Researcher: The target is a bacterial cupin: MAKSKVMIDNSRTRVTEWIFEPGEETGQHIHEYDYVVVPMEDGVLKIIDEDGSTTFSELKKGISYFKKKGVNHNVINNNKFPYSFIEIELK

The starting antibody Fv, numbered sequentially along each chain, is: VH: QVQLVQSGAEVKKPGASVKVSCKAFGYTFILSVIHWVRQAPGQGLEWVGWILVITGETRYAQKFQGRVTMTRDTSISTAYMELSRLRSDDTAVYYCARFVEQFGEIVSSWGQGTMVTVSS VL: DIQMTQSPSSVSASVGDRVTIACQASQYVKKGINWYQQRPGKAPQLLIYKASNLASGVPSRFSGSGSGTDFTLTINSLQPEDFATYYCQQNYGDPWTFGGGTKLEIK

The two are predicted to dock like this:
């Protein structure tokens, strides 16, 4: 399972680093807040939606993107190397 | 701009094999998932499978299991699809395609297609 | 495999018309439906993903709707460049499967 490290958690925001060894995954989970993803490396993630459908996500270091709350997915490190991203939740 | 450039048309006899290439430009090939889709003349689209470039992992449609092999050469940013024991009903245009989430959005790019004709 | 049934197989229409194309999945696919446009002699191009999201660069006259098993592609105010064949495709399960296509012809 991927490891998480909470860096900030206040009334406005929660900032978490997610760290994956090759093949590790978050497990199926639902995002309760809108959030921003900040990739820490170039890489690929396998995204499995709640219904089992699969997409691959290409990530570039430092190129952030936004997702709305309610996303329900499992995220898997499909790289041959350790991977990480920062997740910034907007309460 | 992402571009996928495929090898030229092939004419084959039944029982032969064909290997189609798909060279990628304008993005980081190692991060790619390459799908292969074919289209018989006057017909719709049929998915053949995908290859995850970083690991070499493949998934094939059951119809093609045992006859198709997808590979890649990361040194030249090229994916390959080989189809063996060709039959006349394998005559089709074969496309390579990229279909990925990038920066939170879905991006799709298709090669120009490779006509493979199987005739006696 | 999940079969995708598209209707109609062809339609004749004029520039400025509104056209609706239907797609039905043989099993529940939630919103795992994409729509492609294919012009003669060209590769398919993505128009709509996840039933209703416009792909980058696609004109707003295209829209998609539906969930579960029944989906539609709508083209408002047809333009000359819209005369092509349209395919629905599900990526909810393996393998990907495509509808039989709908050829949109100039009247």
């Amino acid at each position: 399972m991927a490891k998480s490290k909470v860096m900030i958690d206040n009334s406005r925001t929660r900032v978490t680093e997610w760290i994956f060894e090759p093949g590790e995954e978050t497990g199926q989970h639902i995002h309760e807040y809108d959030y921003v993803v900040v990739p820490m490396e170039d890489g690929v993630l396998k995204i499995i939606d709640e219904d089992g459908s699969t997409t691959f996500s290409e990530l570039k270091k430092g190129i952030s993107y936004f997702k709305k709350k309610g996303v329900n997915h499992n995220v898997i490190n499909n790289n041959k190397f350790p991977y990480s991203f920062i997740e910034i939740e907007l309460k | 701009q992402v571009q996928l450039v495929q090898s030229g048309a092939e004419v084959k006899k039944p029982g032969a094999s064909v290997k189609v290439s798909c060279k990628a430009f304008g993005y980081t090939f190692i991060l790619s998932v390459i799908h292969w889709v074919r289209q018989a003349p006057g017909q719709g689209l049929e998915w053949v499978g995908w290859i995850l470039v970083i690991t070499g992992e493949t998934r094939y449609a059951q119809k093609f299991q045992g006859r198709v092999t997808m590979t890649r050469d990361t040194s030249i940013s090229t994916a390959y699809m080989e189809l063996s024991r060709l039959r006349s009903d394998d005559t089709a245009v074969y496309y390579c395609a990229r279909f990925v989430e990038q920066f939170g959005e879905i991006v799709s790019s298709w090669g120009q297609g490779t006509m493979v004709t199987v005739s006696s | 495999d999940i079969q995708m049934t598209q209707s109609p197989s062809s339609v004749s229409a004029s520039v400025g018309d509104r056209v609706t194309i239907a797609c039905q999945a043989s099993q529940y696919v939630k919103k795992g439906i994409n729509w492609y446009q294919q012009r003669p002699g060209k590769a398919p191009q993505l128009l709509i993903y996840k039933a209703s999201n416009l792909a980058s660069g696609v004109p707003s006259r295209f829209s998609g709707s539906g969930s579960g098993t029944d989906f539609t592609l709508t083209i408002n105010s047809l333009q000359p460049e819209d005369f092509a064949t349209y395919y629905c495709q599900q990526n909810y399960g393996d393998p990907w499967t495509f509808g039989g296509g709908t050829k949109l012809e100039i009247k």

Modeller: All structures and binding outcomes here are computed predictions, not measurements.

Researcher: Is the heavy-chain S32Y mutant a poorer binder than the starting design?

Modeller: Yes, it is predicted to be far poorer. Heavy-chain S32, in CDR-H1, only grazes target E58, and with tyrosine there is no reliable bound structure. The ring may be too large for this spot. Serine stays.

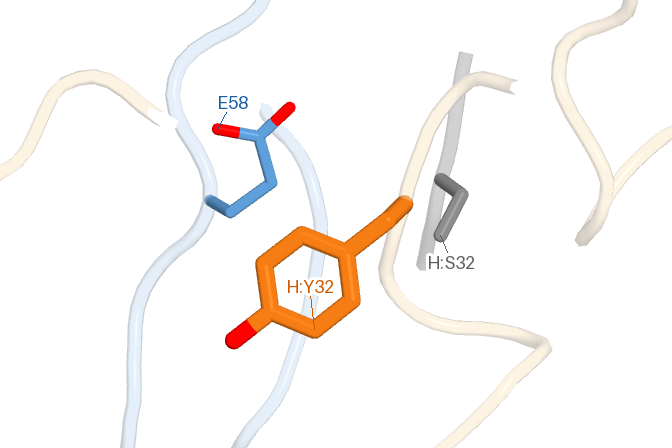
Heavy-chain S32Y near target E58, with the old side chain gray, the new one orange and target residues blue. The close-ups each come from a single predicted structure, whose polar contacts are dashed; the text goes by what most predictions agree on, which may be fewer bonds.

Researcher: Is heavy-chain Q102R likely to make the antibody stickier?

Modeller: No, predicted binding is about the same. This CDR-H3 glutamine hydrogen-bonds to target E58, whereas arginine hardly reaches it despite the complementary charge. Heavy-chain I54 loses its packing against target N79, while heavy-chain R72 no longer sits near the like-charged target K80. These effects may cancel, and the change is dropped.

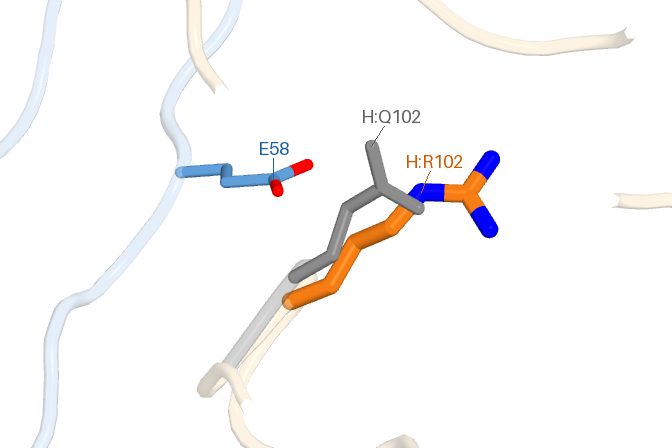
Heavy-chain Q102R beside target E58.

Researcher: Does heavy-chain E57H damage binding?

Modeller: It does; predicted binding suffers badly. This CDR-H2 glutamate only brushes target N78, and the histidine mutant cannot be placed with confidence. So light a contact does not explain the loss. Glutamate stays.

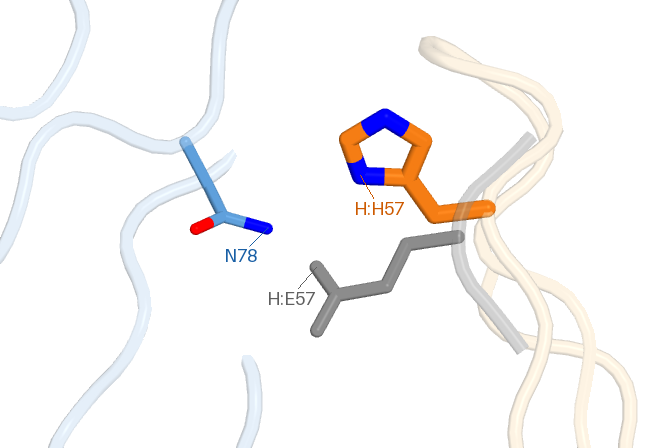
Heavy-chain E57H near target N78.

Researcher: Would heavy-chain R98H/Q102N be preferred over the starting design?

Modeller: No, the starting design is expected to bind far better. Both CDR-H3 residues hold target E58, heavy-chain R98 by a salt bridge and Q102 by a hydrogen bond. The mutant has no dependable pose. Both replacements are shorter and histidine is mostly uncharged, so they probably serve that carboxylate poorly, though their effects cannot be separated.

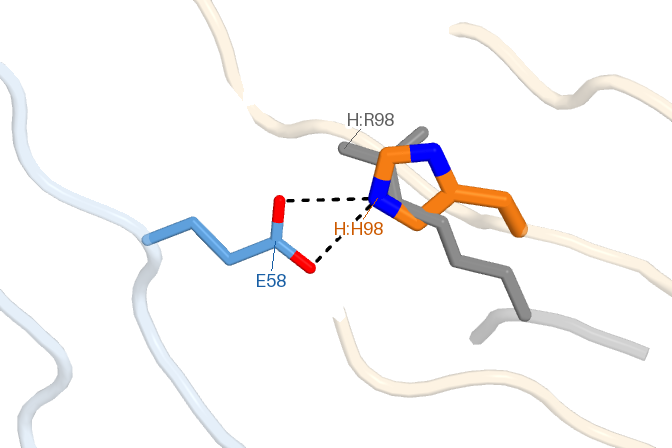
Heavy-chain R98H beside target E58.

Researcher: Would heavy-chain L31H/G104N help or hurt?

Modeller: It is predicted to hurt greatly. Heavy-chain L31, in CDR-H1, rests against target G43 and E58, while heavy-chain G104, in CDR-H3, skims target Y65 and K67. No convincing complex emerges for the mutant. A polar ring may spoil the leucine's fit, or the loop may need glycine's flexibility. Neither change is kept.

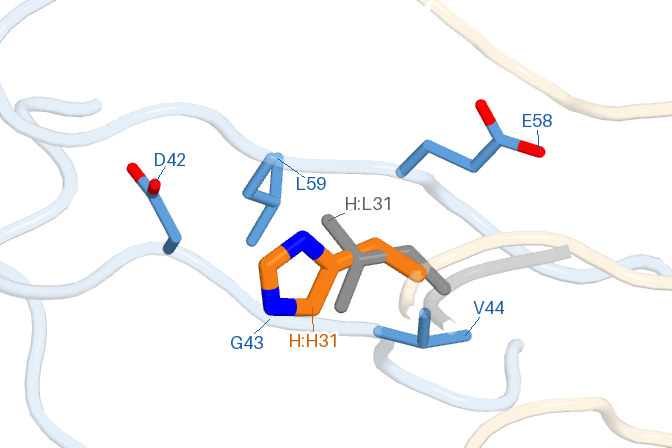
Heavy-chain L31H among target D42, G43, V44, E58 and L59.

Researcher: Is heavy-chain Q102K/F103G likely to gain or lose affinity?

Modeller: It is predicted to gain, and becomes the best design so far. In CDR-H3, lysine turns the hydrogen bond with target E58 into a salt bridge. The phenylalanine's packing against target K60 and I63 goes, leaving a glycine that just brushes target Y65. Heavy-chain T28 now hydrogen-bonds to target K60, and heavy-chain R72 is no longer near target K80. Charge pairing may help, or removing the ring may free target K60 for a polar partner.

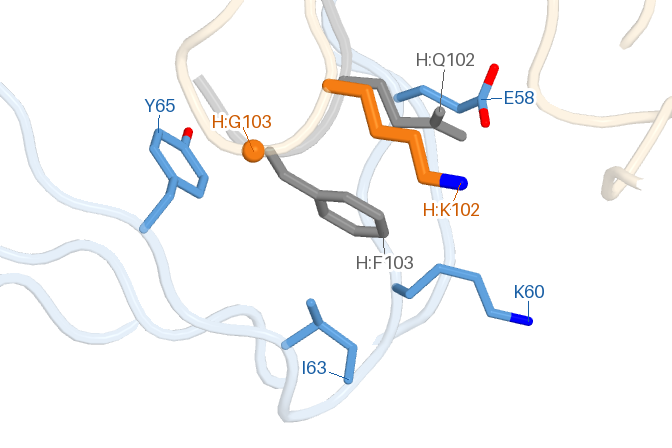
Heavy-chain Q102K/F103G with target E58, K60, I63 and Y65.

Researcher: Is heavy-chain V33Y/V100W a poorer binder than the best design so far?

Modeller: Yes, much poorer in the prediction. Heavy-chain V33, in CDR-H1, lies against target F56, and heavy-chain V100, in CDR-H3, against target E58. With both enlarged to aromatics, the binding mode is uncertain, which suggests that at least one site lacks room. Both valines stay.

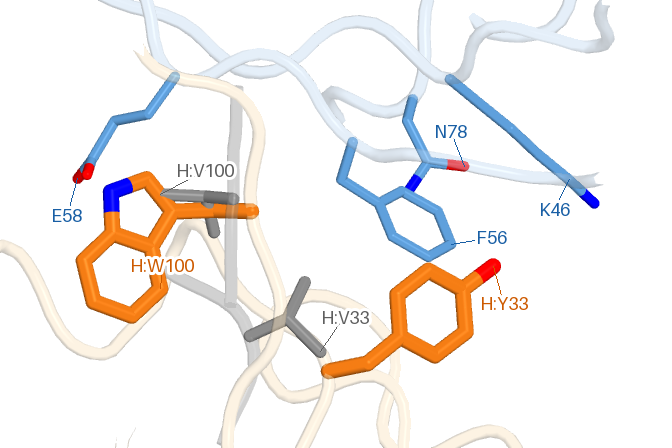
Heavy-chain V33Y/V100W with target K46, F56, E58 and N78.

Researcher: Is heavy-chain T55N with light-chain V29F likely to make it stickier?

Modeller: Yes, it is modelled as stickier, and both changes carry forward. In CDR-H2, asparagine leans on target K80 much as threonine does. In CDR-L1, phenylalanine packs against target D51, which valine scarcely reaches, and light-chain K30 and K31 gain backbone hydrogen bonds to that aspartate. The ring may settle the loop against the target, although the asparagine could also contribute.

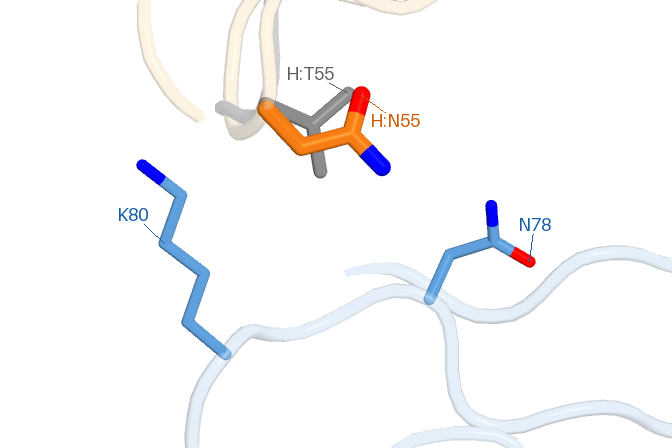
Heavy-chain T55N near target N78 and K80.

Researcher: Does heavy-chain G103F with light-chain F29V damage binding?

Modeller: It does; computed binding falls sharply, so neither reversal is kept. The restored CDR-H3 phenylalanine trades a faint contact with target Y65 for packing against target I63, but heavy-chain G104 loses a backbone hydrogen bond to target K67. The CDR-L1 valine makes little contact with target D51, and the bonds from light-chain K30 and K31 disappear. The added packing seems a poor exchange for those backbone bonds.

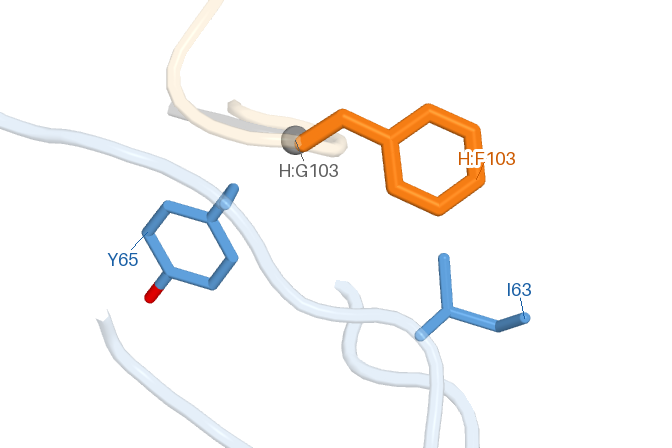
Heavy-chain G103F near target I63 and Y65.

Researcher: Would heavy-chain I54L be preferred for engaging the target?

Modeller: No, the best design so far is predicted to bind better. Its CDR-H2 isoleucine sits against the hydrophobic target V44, whereas leucine meets the polar target N79. The two side chains are the same size, so the position of the branch probably matters.

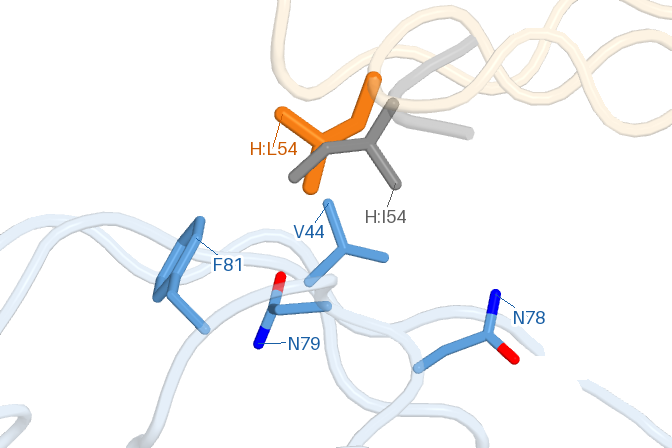
Heavy-chain I54L among target V44, N78, N79 and F81.

Researcher: Would heavy-chain V100I/K102Q help or hurt?

Modeller: Neither, really, by the prediction, so it is not adopted. In CDR-H3, isoleucine extends the valine's packing from target E58 to F56 and S57, and heavy-chain L31 gains contact with target K60. Glutamine hydrogen-bonds to target E58, which the lysine only grazes in the best design so far. The lysine's earlier salt bridge thus looks dispensable, and broader packing need not mean improvement.

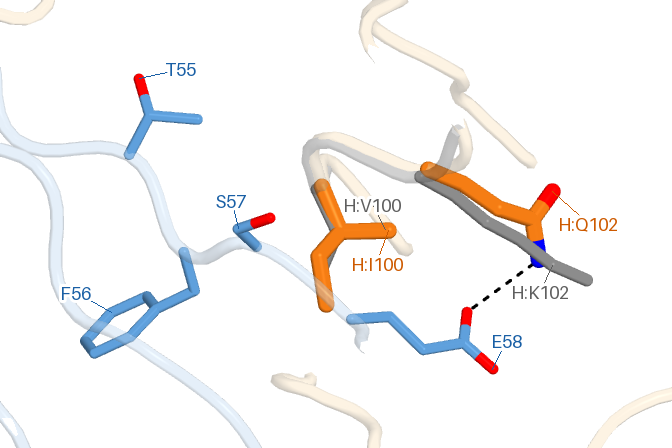
Heavy-chain V100I/K102Q along target T55, F56, S57 and E58.

Researcher: Is light-chain F29V/G32A likely to gain or lose affinity?

Modeller: It is expected to lose affinity, and is set aside. In CDR-L1, valine gives up the ring's packing against target D51. The glycine's backbone hydrogen bond to that aspartate also goes, with alanine only skimming target D51 and S53. Light-chain K30 gains packing there, but heavy-chain T28, I54 and G104 lose their respective contacts with target K60, V44 and K67. This loop's shape may influence how the whole antibody sits.

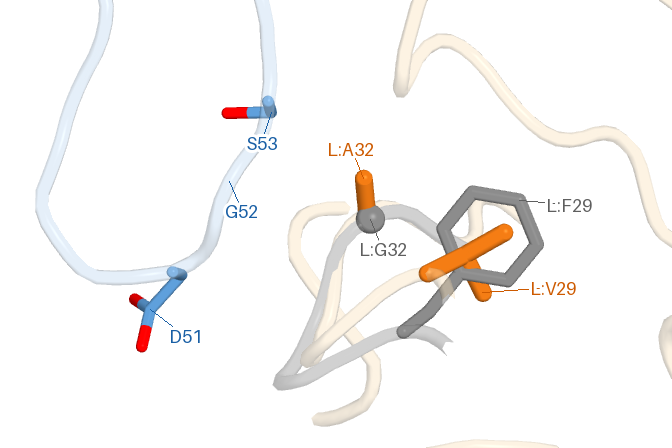
Light-chain F29V/G32A near target D51, G52 and S53, with the old binder laid onto the new pose.

Researcher: Is heavy-chain S32T/R98S a poorer binder than the best design so far?

Modeller: Yes, it is computed to be far poorer. Heavy-chain S32 in CDR-H1 by now hydrogen-bonds to target E58, alongside the salt bridge from heavy-chain R98 in CDR-H3. Neither replacement keeps a consistent contact, the pose shifts, and heavy-chain V100 comes off target E58. That glutamate looks like an anchor, and its original partners stay.

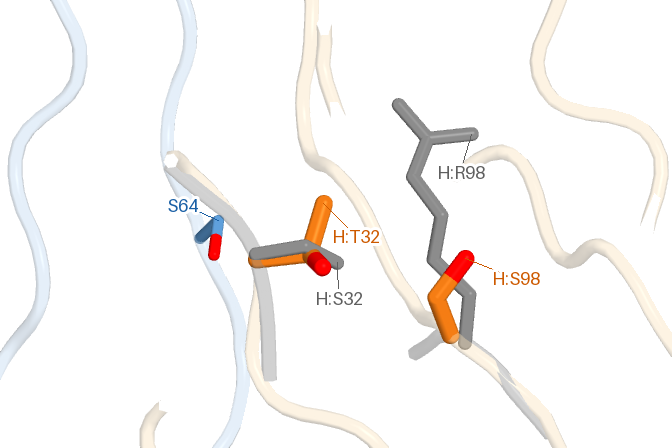
Heavy-chain S32T/R98S with target S64, the old binder superimposed on the new pose.

Researcher: Is light-chain P95Q likely to make the antibody stickier?

Modeller: Yes, much stickier in the prediction, and it is kept. Neither residue at this CDR-L3 position makes lasting contact with the target. Nearby, though, light-chain N91 gains a hydrogen bond to the backbone of target T54, and light-chain G93 pairs backbone to backbone with target G52. Light-chain K30 takes over from light-chain F29 in packing against target D51. Removing proline's constraint plausibly lets the loop align with the target strand.

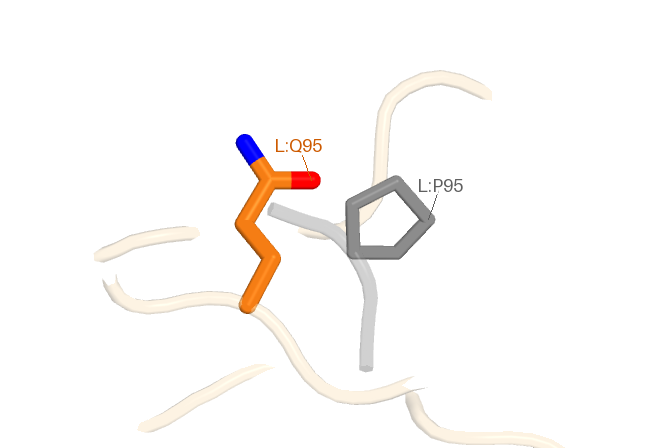
Light-chain P95Q, with the old binder laid onto the new pose and no target residue close enough to draw.

Researcher: Does heavy-chain Y27I damage binding?

Modeller: It doesn't; predicted binding holds. This CDR-H1 tyrosine has only a glancing contact with target E58, and isoleucine has no regular partner on the target, so the ring seems to add little. The change is not carried forward.

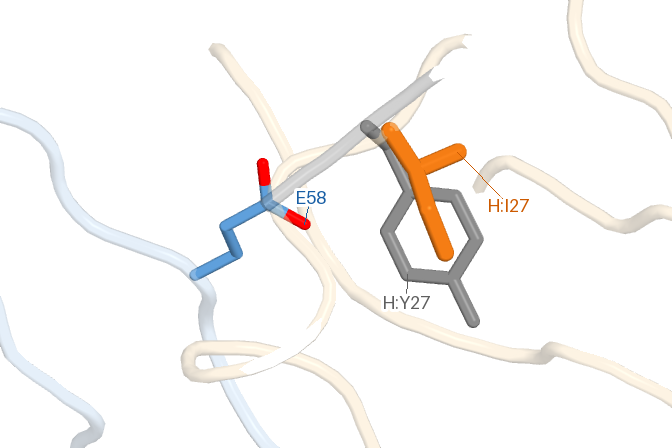
Heavy-chain Y27I near target E58.

Researcher: Which design is best overall?

Modeller: The one with heavy-chain T55N/Q102K/F103G and light-chain V29F/P95Q, predicted to bind far better than the start through a confidently modelled interface: VH: QVQLVQSGAEVKKPGASVKVSCKAFGYTFILSVIHWVRQAPGQGLEWVGWILVINGETRYAQKFQGRVTMTRDTSISTAYMELSRLRSDDTAVYYCARFVEKGGEIVSSWGQGTMVTVSS VL: DIQMTQSPSSVSASVGDRVTIACQASQYFKKGINWYQQRPGKAPQLLIYKASNLASGVPSRFSGSGSGTDFTLTINSLQPEDFATYYCQQNYGDQWTFGGGTKLEIK

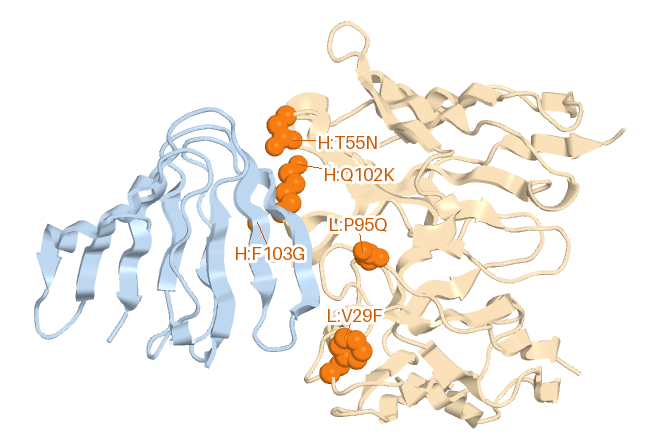
The final complex, with the target pale blue, the binder pale orange and side chains that differ from the start as orange spheres.

Researcher: What does this target want from a binder?

Modeller: The predictions favor backbone pairing along target G52 to E58, supplied by light-chain G93 and N91 and heavy-chain E101. Glutamine in place of proline at light-chain 95 appears to enable the light chain's share.

They also favor a long, positive side chain at heavy-chain 98 for target E58, and hydrophobic heavy-chain V33, W50 and L52 around target F56. Heavy-chain L31 and I54 cover target V44, with isoleucine preferred to leucine at 54. Salt bridges join heavy-chain E101 to target K67, and light-chain K30, K50 and D94 to target E50, D49 and K46, respectively. The backbone of light-chain 30 to 32 holds target D51. Light-chain F29 and heavy-chain G103 accompany the better designs, though neither is tested alone.

The predictions argue against tyrosine at heavy-chain 32, histidine at heavy-chain 57, paired aromatics at heavy-chain 33 and 100, heavy-chain L31H/G104N, and stripping target E58 or D51 of their partners. Heavy-chain 27 and 102 look more tolerant.